Nanobody variants against a DUF2249 domain-containing protein

The starting design is a 121-residue nanobody with no reliably predicted position on its target, a DUF2249 domain-containing protein from Halobacteria. All structures and binding changes described here are computed, and none is a laboratory measurement.

Target sequence: MHTRLATRQTSMYSIEGVFDRTDAPADRPRDHLDVRSMGPPNPLAKTLERLPELDDDVVLVQRNDRVPQFLLPKLDERGYAYESVEREDDVVTLIWRDA

Starting design: EVQLVESGGGLVQPGGSLRLSCAASGFRFSARSMSWVRQAPGKGLEWIGRIYSRGSTTYNPSLKSLVTISRDNSKNTLYLQMNSLRAEDTATYYCATGVIHVGGKVYFIRWGQGTTVTVSS

A model of the two together, with the target as the first chain:
Amino acid sequence: MHTRLATRQTSMYSIEGVFDRTDAPADRPRDHLDVRSMGPPNPLAKTLERLPELDDDVVLVQRNDRVPQFLLPKLDERGYAYESVEREDDVVTLIWRDA
Amino acid sequence: EVQLVESGGGLVQPGGSLRLSCAASGFRFSARSMSWVRQAPGKGLEWIGRIYSRGSTTYNPSLKSLVTISRDNSKNTLYLQMNSLRAEDTATYYCATGVIHVGGKVYFIRWGQGTTVTVSS
């Protein structure tokens, strides 16, 4: 899999601002998972453990200190949509599926 | 396995029109935004536009008058309509998804192989 640079677009990054830049559904309930203090493989494992426990209409808001590159292909395989947004102090990855 | 396959490229004369398709499989197409990106020979990547899962679009302002992006979620297919083509629109055209926003730049984790459009008289 290849990640390629495209054109830039940025804006300021409240959690609502993150939702506004993505396809994530802003009116659904949210669950938050902060993995910034976890060492490998816990960020990946904890995220993948949490997701099937959530109701189908919940958006997982994951906060990481980096883009979770190994997670994203696994989300594709499991039928989740996602977008990651780097903020000044973290990376927010929104993970959801249609209910 | 996620796959994106572009088609519809070819030779077209200046002033002509062309419609490109991107067939998607291996993920929930209807839940994902999709983008078109192009790369002219010897040049960097140029973002063309994005269509959101529900059909709204955003475009590169310099290309907005020349392109229209649409999607058919029932066929898992993304489209790019290009009109009034010029020699500078000669490029390989890619569909892409899996958006990452880093350092004021946009990256995509899933890309097609590309389809080549040549605009020449």

Residues are numbered sequentially along each chain, without an antibody numbering scheme, and CDR1, CDR2 and CDR3 are the nanobody's binding loops. Each trial applies swaps to the current lead, the best binder so far, and is compared with it.

Trial 1. With the starting design unplaced, its CDR3 residue Arg110 has no assignable partner. What does R110Y, which trades a positive charge for an aromatic ring, do? Result: Computed binding goes down, and the starting design remains the current lead. The variant has no dependable placement either, so contacts cannot explain the difference.

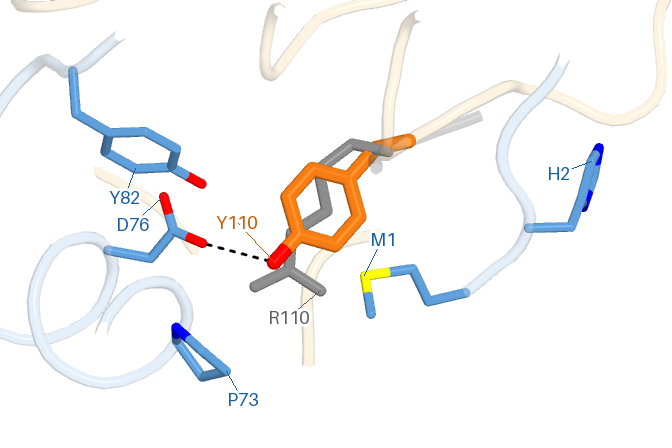
R110Y is shown near target Met1, His2, Pro73, Asp76 and Tyr82, with the old side chain gray, the new one orange and target residues blue. Each close-up shows one of several predicted models, with close polar atoms joined by dashes; some don't hold up in repeat predictions, and the text doesn't count them.

Trial 2. The contacts of binder Arg50, in CDR2, are equally uncertain. How does R50H, bringing a shorter and mostly neutral side chain, compare? Result: This swap takes computed binding down and is dropped. The nanobody's position is still unresolved, which leaves the cause open.

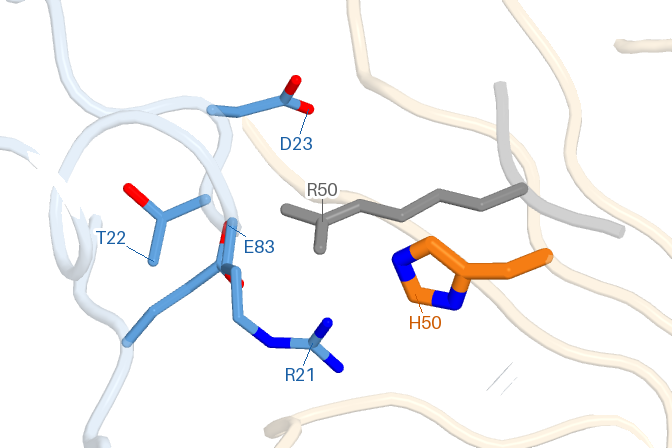
R50H is shown with target Arg21, Thr22, Asp23 and Glu83.

Trial 3. Neither Thr58 in the binder's CDR2 nor Val102 in its CDR3 has a known partner. What follows when T58D adds a negative charge and V102I enlarges a hydrophobic side chain? Result: Computed binding goes up, and both swaps enter the current lead. The nanobody now takes a defined position, where Asp58 forms a salt bridge with target Arg8 and Ile102 rests against target Glu86. Either contact could help settle it, but the paired change does not separate their effects.

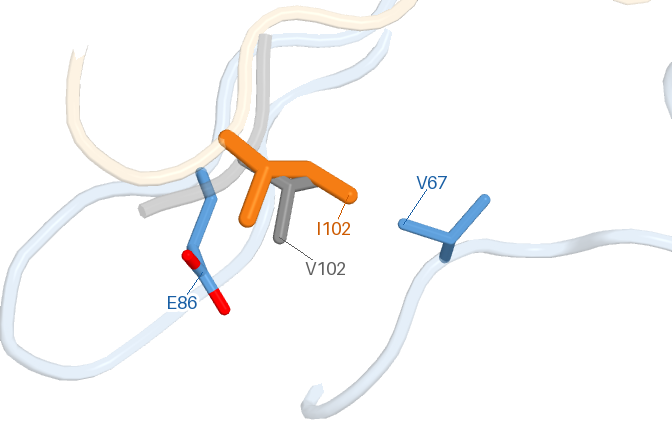
V102I is shown with target Val67 and Glu86.

Trial 4. In CDR3, Tyr107 grazes target Thr3, while Ile109 lies against target Leu72 and Tyr82. What happens when Y107L and I109L put leucine at both positions? Result: Computed binding goes down sharply, and neither swap is kept. The nanobody can no longer be placed with confidence. Losing the aromatic ring or changing the branching at a hydrophobic contact might be responsible.

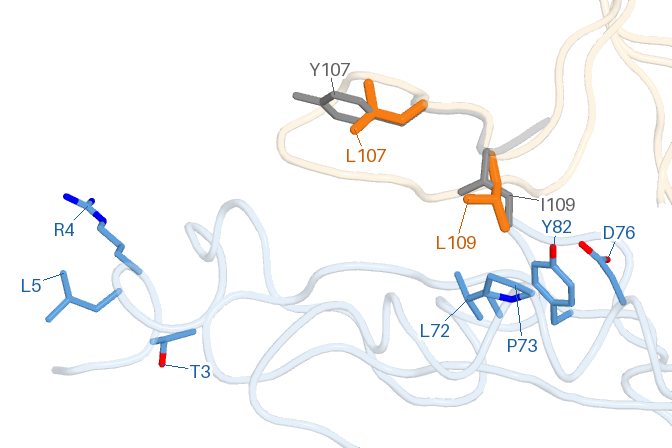
Y107L and I109L are shown with target residues including Thr3, Leu72 and Tyr82.

Trial 5. Binder Phe108, also in CDR3, makes only glancing contact with target His2, Thr3 and Arg4. What is the effect of F108L, which stays hydrophobic but removes the ring? Result: Computed binding goes far down, so Phe108 stays. The variant has no settled position. Such light contacts hardly explain so large a loss, although the ring may support the shape of CDR3.

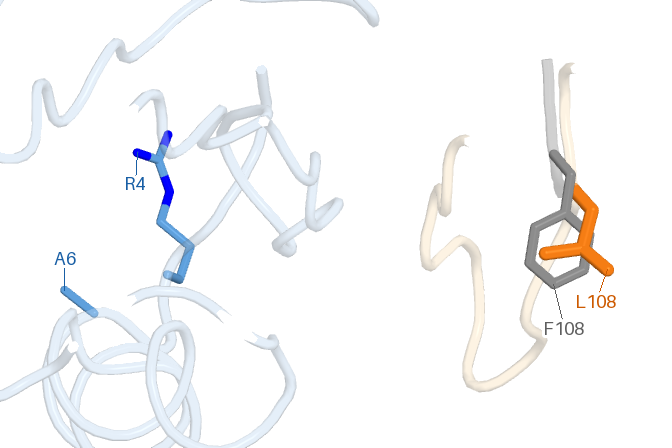
F108L is shown with target Arg4 and Ala6.

Trial 6. His101 in CDR3 runs along a target strand, hydrogen bonding to its Glu83, touching its Val85 and pairing backbone to backbone with its Ser84 and Glu86. How does H101R, placing a long positive side chain by this acidic strand, fare? Result: Computed binding goes down by a wide margin, and the current lead stands. No reliable arrangement of the complex remains. The compact histidine probably fits here in a way that complementary charge cannot replace.

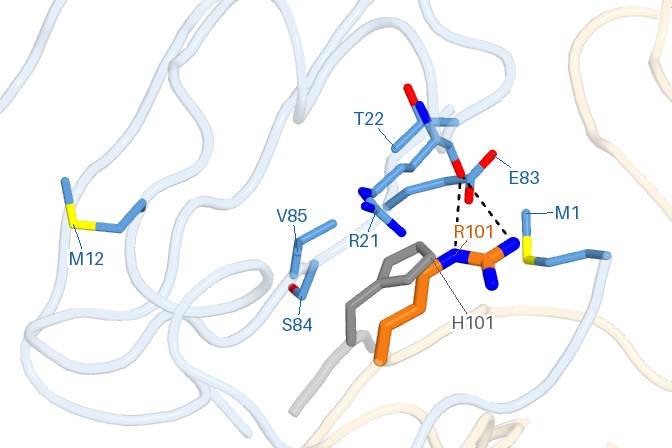
H101R is shown with target residues including Arg21, Glu83, Ser84 and Val85.

Trial 7. In the current lead, binder Arg50 forms a salt bridge with target Glu83. What does the neutral aromatic side chain of R50Y do there? Result: The swap sends computed binding steeply down and is set aside. The nanobody's placement becomes uncertain, suggesting that arginine's charge and reach help hold CDR2 by this acidic surface.

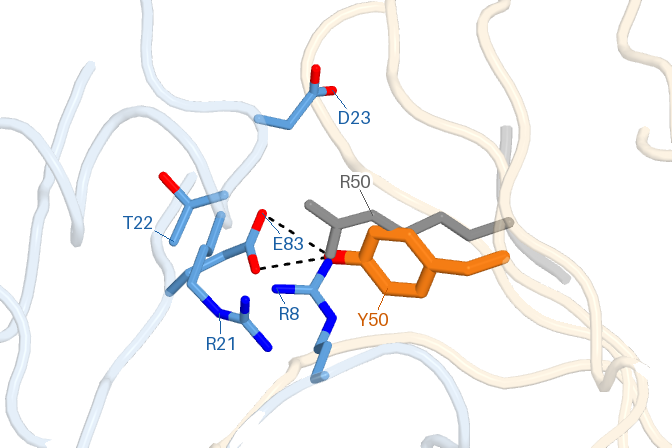
R50Y is shown with target Arg8, Arg21, Thr22, Asp23 and Glu83.

Trial 8. Binder Ile109 touches both Leu72 on a target helix and Tyr82 on the target strand. Which way does I109D, introducing a small charged side chain, move the prediction? Result: Computed binding goes a long way down, and Ile109 is retained. The variant lacks a well-defined position. Aspartate is costly to remove from water, so it is likely a poor match for these largely nonpolar neighbors.

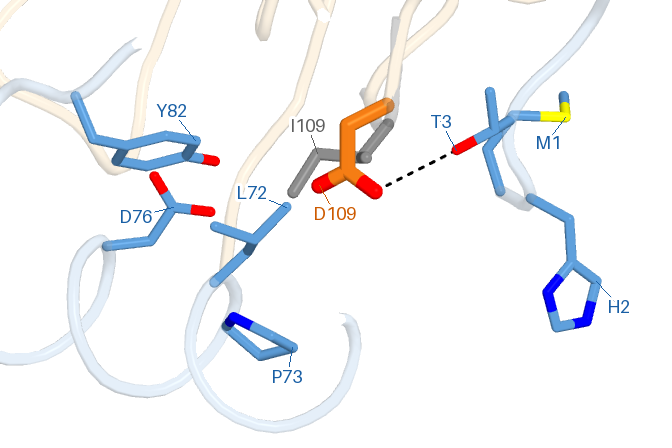
I109D is shown with target residues including Leu72, Pro73, Asp76 and Tyr82.

Trial 9. Tyr52 in CDR2 leans on Asp23, in a target loop. What comes of Y52N, which replaces the bulky ring with a small polar amide? Result: Computed binding goes up substantially, and Asn52 joins the current lead. It still touches target Asp23, but its neighbors rearrange. Binder Ser33 and Ser53 lose their backbone hydrogen bonds to that aspartate, Ser33 bonds to it through its side chain instead, and binder Arg50 gives up its bridge to target Glu83. The smaller residue may let these polar groups settle more comfortably around the target loop.

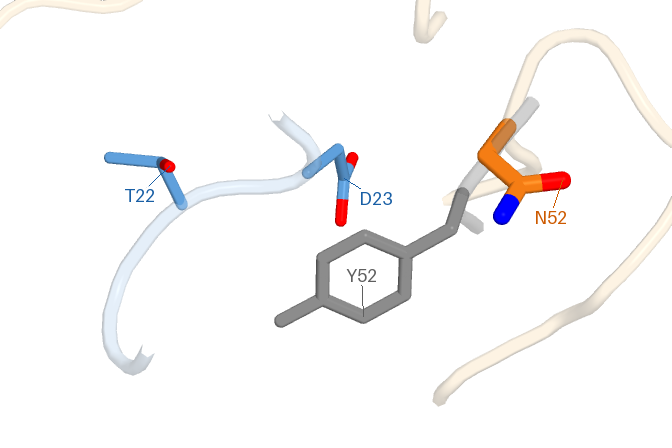
Y52N is shown with target Thr22 and Asp23.

Trial 10. Binder His101 still hydrogen bonds to target Glu83 and pairs with the strand, and binder Ile109 still meets target Leu72 and Tyr82. How do H101R and I109L perform together? Result: The pair drives computed binding far down and is discarded. Arg101 keeps the strand contacts, forms a salt bridge with target Glu83 and bonds to the backbone of target Arg21. However, the nanobody shifts, Leu109 touches only target Leu72, and binder Arg32 loses its hydrogen bond to target Tyr82. A poorer fit around that tyrosine may outweigh the new bonds, though neither swap can be blamed alone.

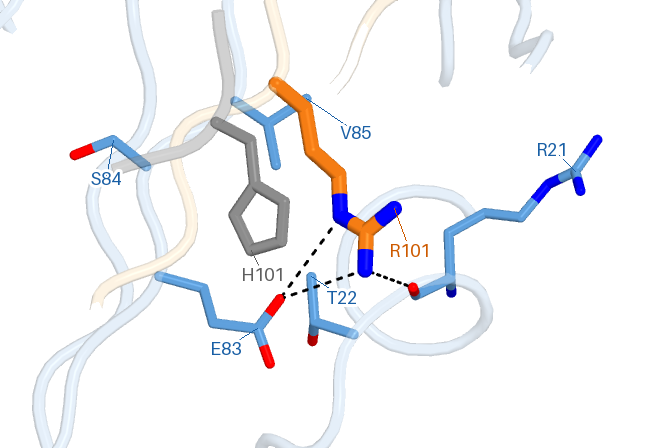
H101R is shown with target Arg21, Thr22, Glu83, Ser84 and Val85.

Trial 11. Val106 in CDR3 has no consistent contact with the target. What does the longer, more flexible side chain of V106M do? Result: Computed binding stays about level, and the current lead keeps its valine. Met106 finds no lasting partner either, which may explain the tolerance. Elsewhere, binder Arg50 regains its bridge to target Glu83 and binder Arg110 meets target Pro73, without evident benefit.

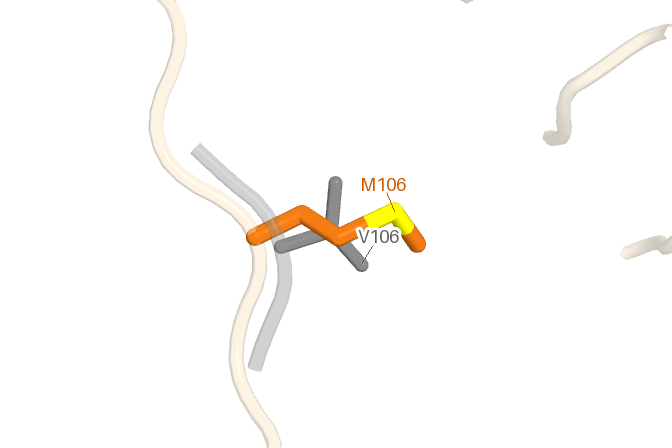
V106M is shown with no target residue close enough to be drawn.

Trial 12. Arg32 in CDR1 forms a salt bridge with target Asp76, lies against target Ala81 and Tyr82, and hydrogen bonds to that tyrosine. Arg54 in CDR2 has no regular target partner. What is the outcome of R32V with R54H? Result: Computed binding goes down heavily, so both arginines stay. The nanobody shifts, Val32 reaches only target Ala81, and His54 remains unengaged. The contacts lost at position 32 are the likelier cause, but that swap is not tested alone.

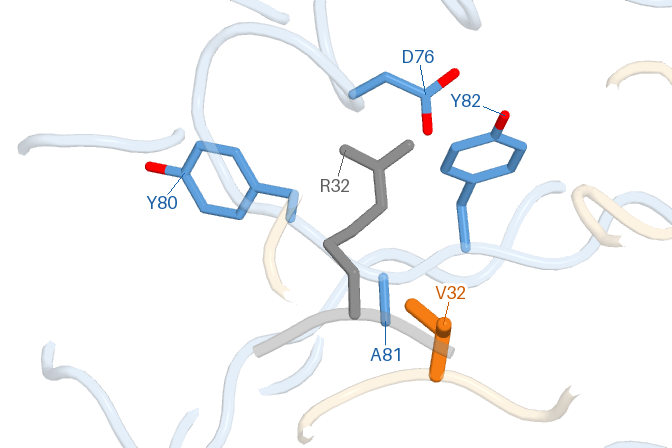
R32V is shown with target Asp76, Tyr80, Ala81 and Tyr82.

Trial 13. In CDR3, Ile102 sits against target Glu86, and Arg110 makes a salt bridge with Asp76 on the target helix. What do I102L and R110Y do in combination? Result: They take computed binding far down and are not carried forward. The complex has no trustworthy arrangement. Tyrosine cannot supply the salt bridge, and R110Y alone is also unfavorable in trial 1, but the altered shape at position 102 may contribute.

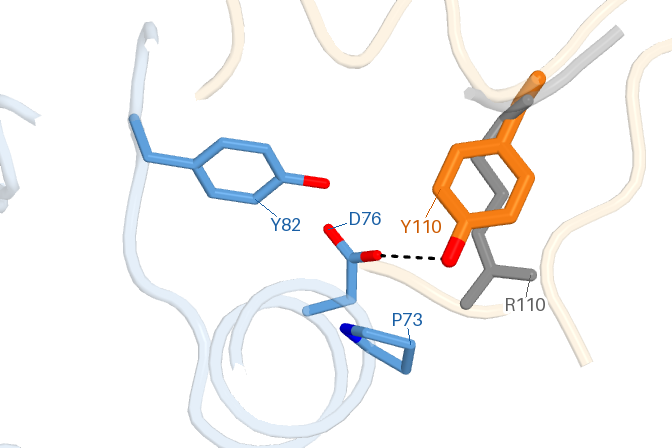
R110Y is shown with target Pro73, Asp76 and Tyr82.

Trial 14. Binder Arg50 now pairs its charge with target Asp23, while Gly98 in CDR3 just brushes target Tyr82. How does the design respond to R50N and G98V? Result: Computed binding goes down greatly, leaving the current lead in place. The nanobody loses its defined position. Asparagine removes a charge and valine adds bulk where glycine has no side chain, and either could disturb the fit.

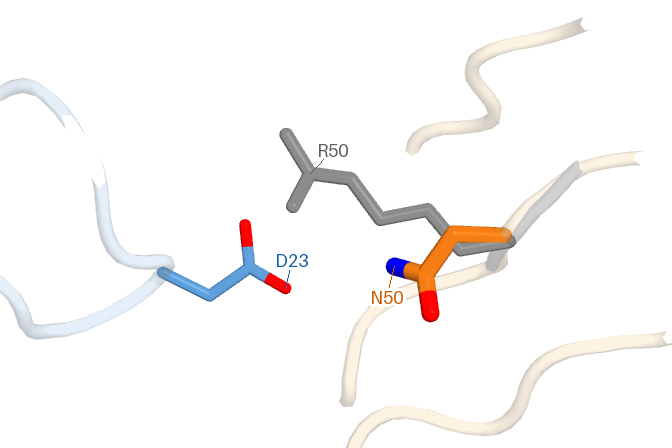
R50N is shown near target Asp23, with the variant laid onto the earlier design's pose.

Trial 15. The salt bridge from binder Arg50 to target Asp23 uses a long, positive side chain. What happens with the short, neutral one of R50T alone? Result: Computed binding again goes far down, and Arg50 is kept. Thr50 makes no sustained target contact, although binder Ser53 gains hydrogen bonds to target Asp23 and binder Arg54 forms a salt bridge with it. These apparently do not compensate, which agrees with the losses seen for histidine and tyrosine at position 50.

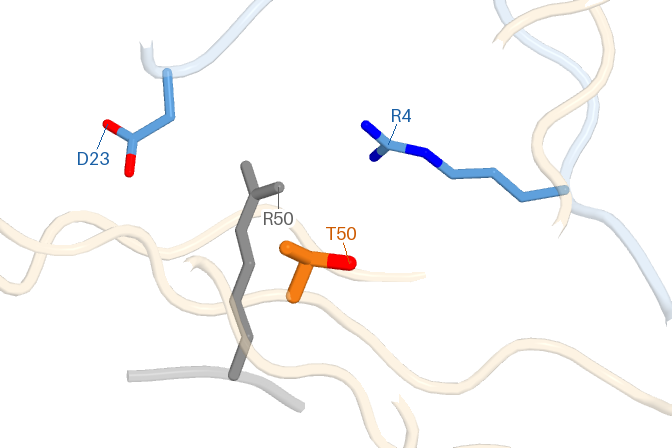
R50T is shown with target Arg4 and Asp23.

Trial 16. Val99 in CDR3 rests on target Glu83 and shares a backbone hydrogen bond with target Ser84. What does V99K, with its longer chain and positive tip, bring? Result: Computed binding goes up, and this variant becomes the current lead. Lys99 preserves both contacts and adds a salt bridge to target Asp23, while binder Gly103 gains a backbone hydrogen bond to target Glu86. Lysine probably helps by reaching the acidic loop while leaving the strand pairing intact.

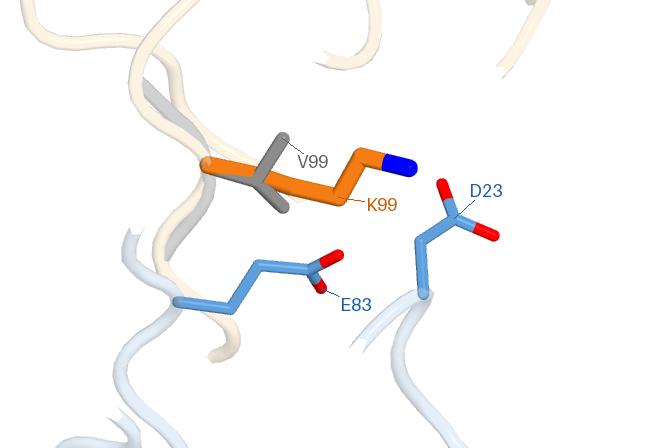
V99K is shown with target Asp23 and Glu83.

Trial 17. Binder Asp58 no longer has a steady target partner, while binder His101 retains its hydrogen bond to target Glu83 and its other strand contacts. What follows from D58T with H101R? Result: Computed binding goes down steeply, and the current lead is unchanged. Thr58 is likewise unengaged. Arg101 keeps the backbone pairing but lacks the bond to target Glu83, and it bonds to the backbone of target Arg21 while lying close to that residue's positive charge. Binder Lys99 switches its bridge from target Asp23 to Glu83. Repulsion and this rearrangement may both cost something, although an effect of D58T cannot be excluded.

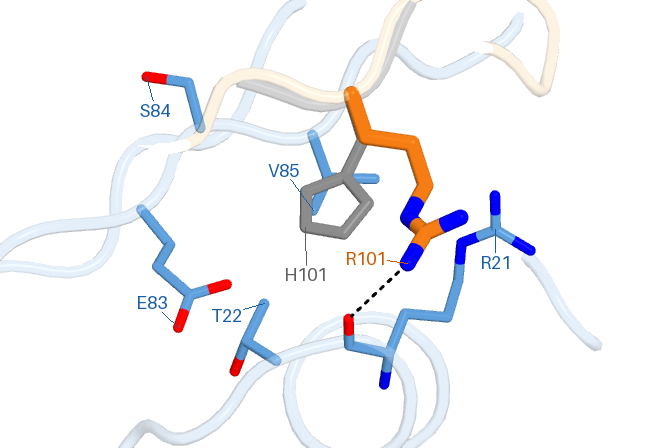
H101R is shown beside target Arg21, Thr22, Glu83, Ser84 and Val85.

The best design overall comes from trial 16 and carries T58D, V102I, Y52N and V99K. Its computed binding is far above that of the starting design, and its interface is predicted with confidence.

Final design: EVQLVESGGGLVQPGGSLRLSCAASGFRFSARSMSWVRQAPGKGLEWIGRINSRGSTDYNPSLKSLVTISRDNSKNTLYLQMNSLRAEDTATYYCATGKIHIGGKVYFIRWGQGTTVTVSS

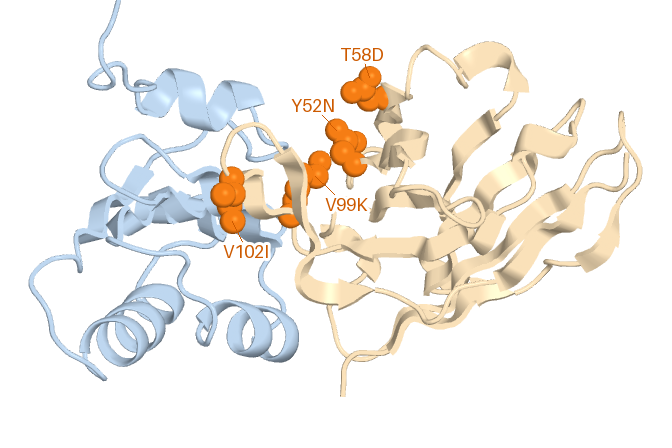
The whole final complex is shown with the target pale blue, the binder pale orange and the side chains that differ from the start as orange spheres.

Against this target, the predictions favor a CDR3 that pairs with the target strand. The backbones of binder Lys99, His101 and Gly103 bond along target Ser84 and Glu86, with a compact histidine at position 101 also bonding to target Glu83. Branched hydrophobic side chains suit the adjoining surface: binder Ile100 covers target Val67 and Leu72, and binder Ile109 covers target Leu72 and Tyr82.

Around this core, the predictions favor long, positive side chains facing the target's aspartates. Binder Arg32 and Arg110 meet target Asp76, which binder Val2 and Phe27 also touch, and binder Arg28 meets target Asp98. Target Asp23 takes binder Arg50 and Lys99, accompanied by the small, polar Ser33 and Asn52. The roles of binder positions 2, 27, 28, 33, 100 and 103 rest on the modelled structure alone.

In the binder, the predictions argue against replacing Arg50, a bulky tyrosine at 52, arginine at 101, a negative charge at 109 and tyrosine at 110. They also favor keeping Phe108 despite its slight contact with the target, whereas position 106 accepts either valine or methionine.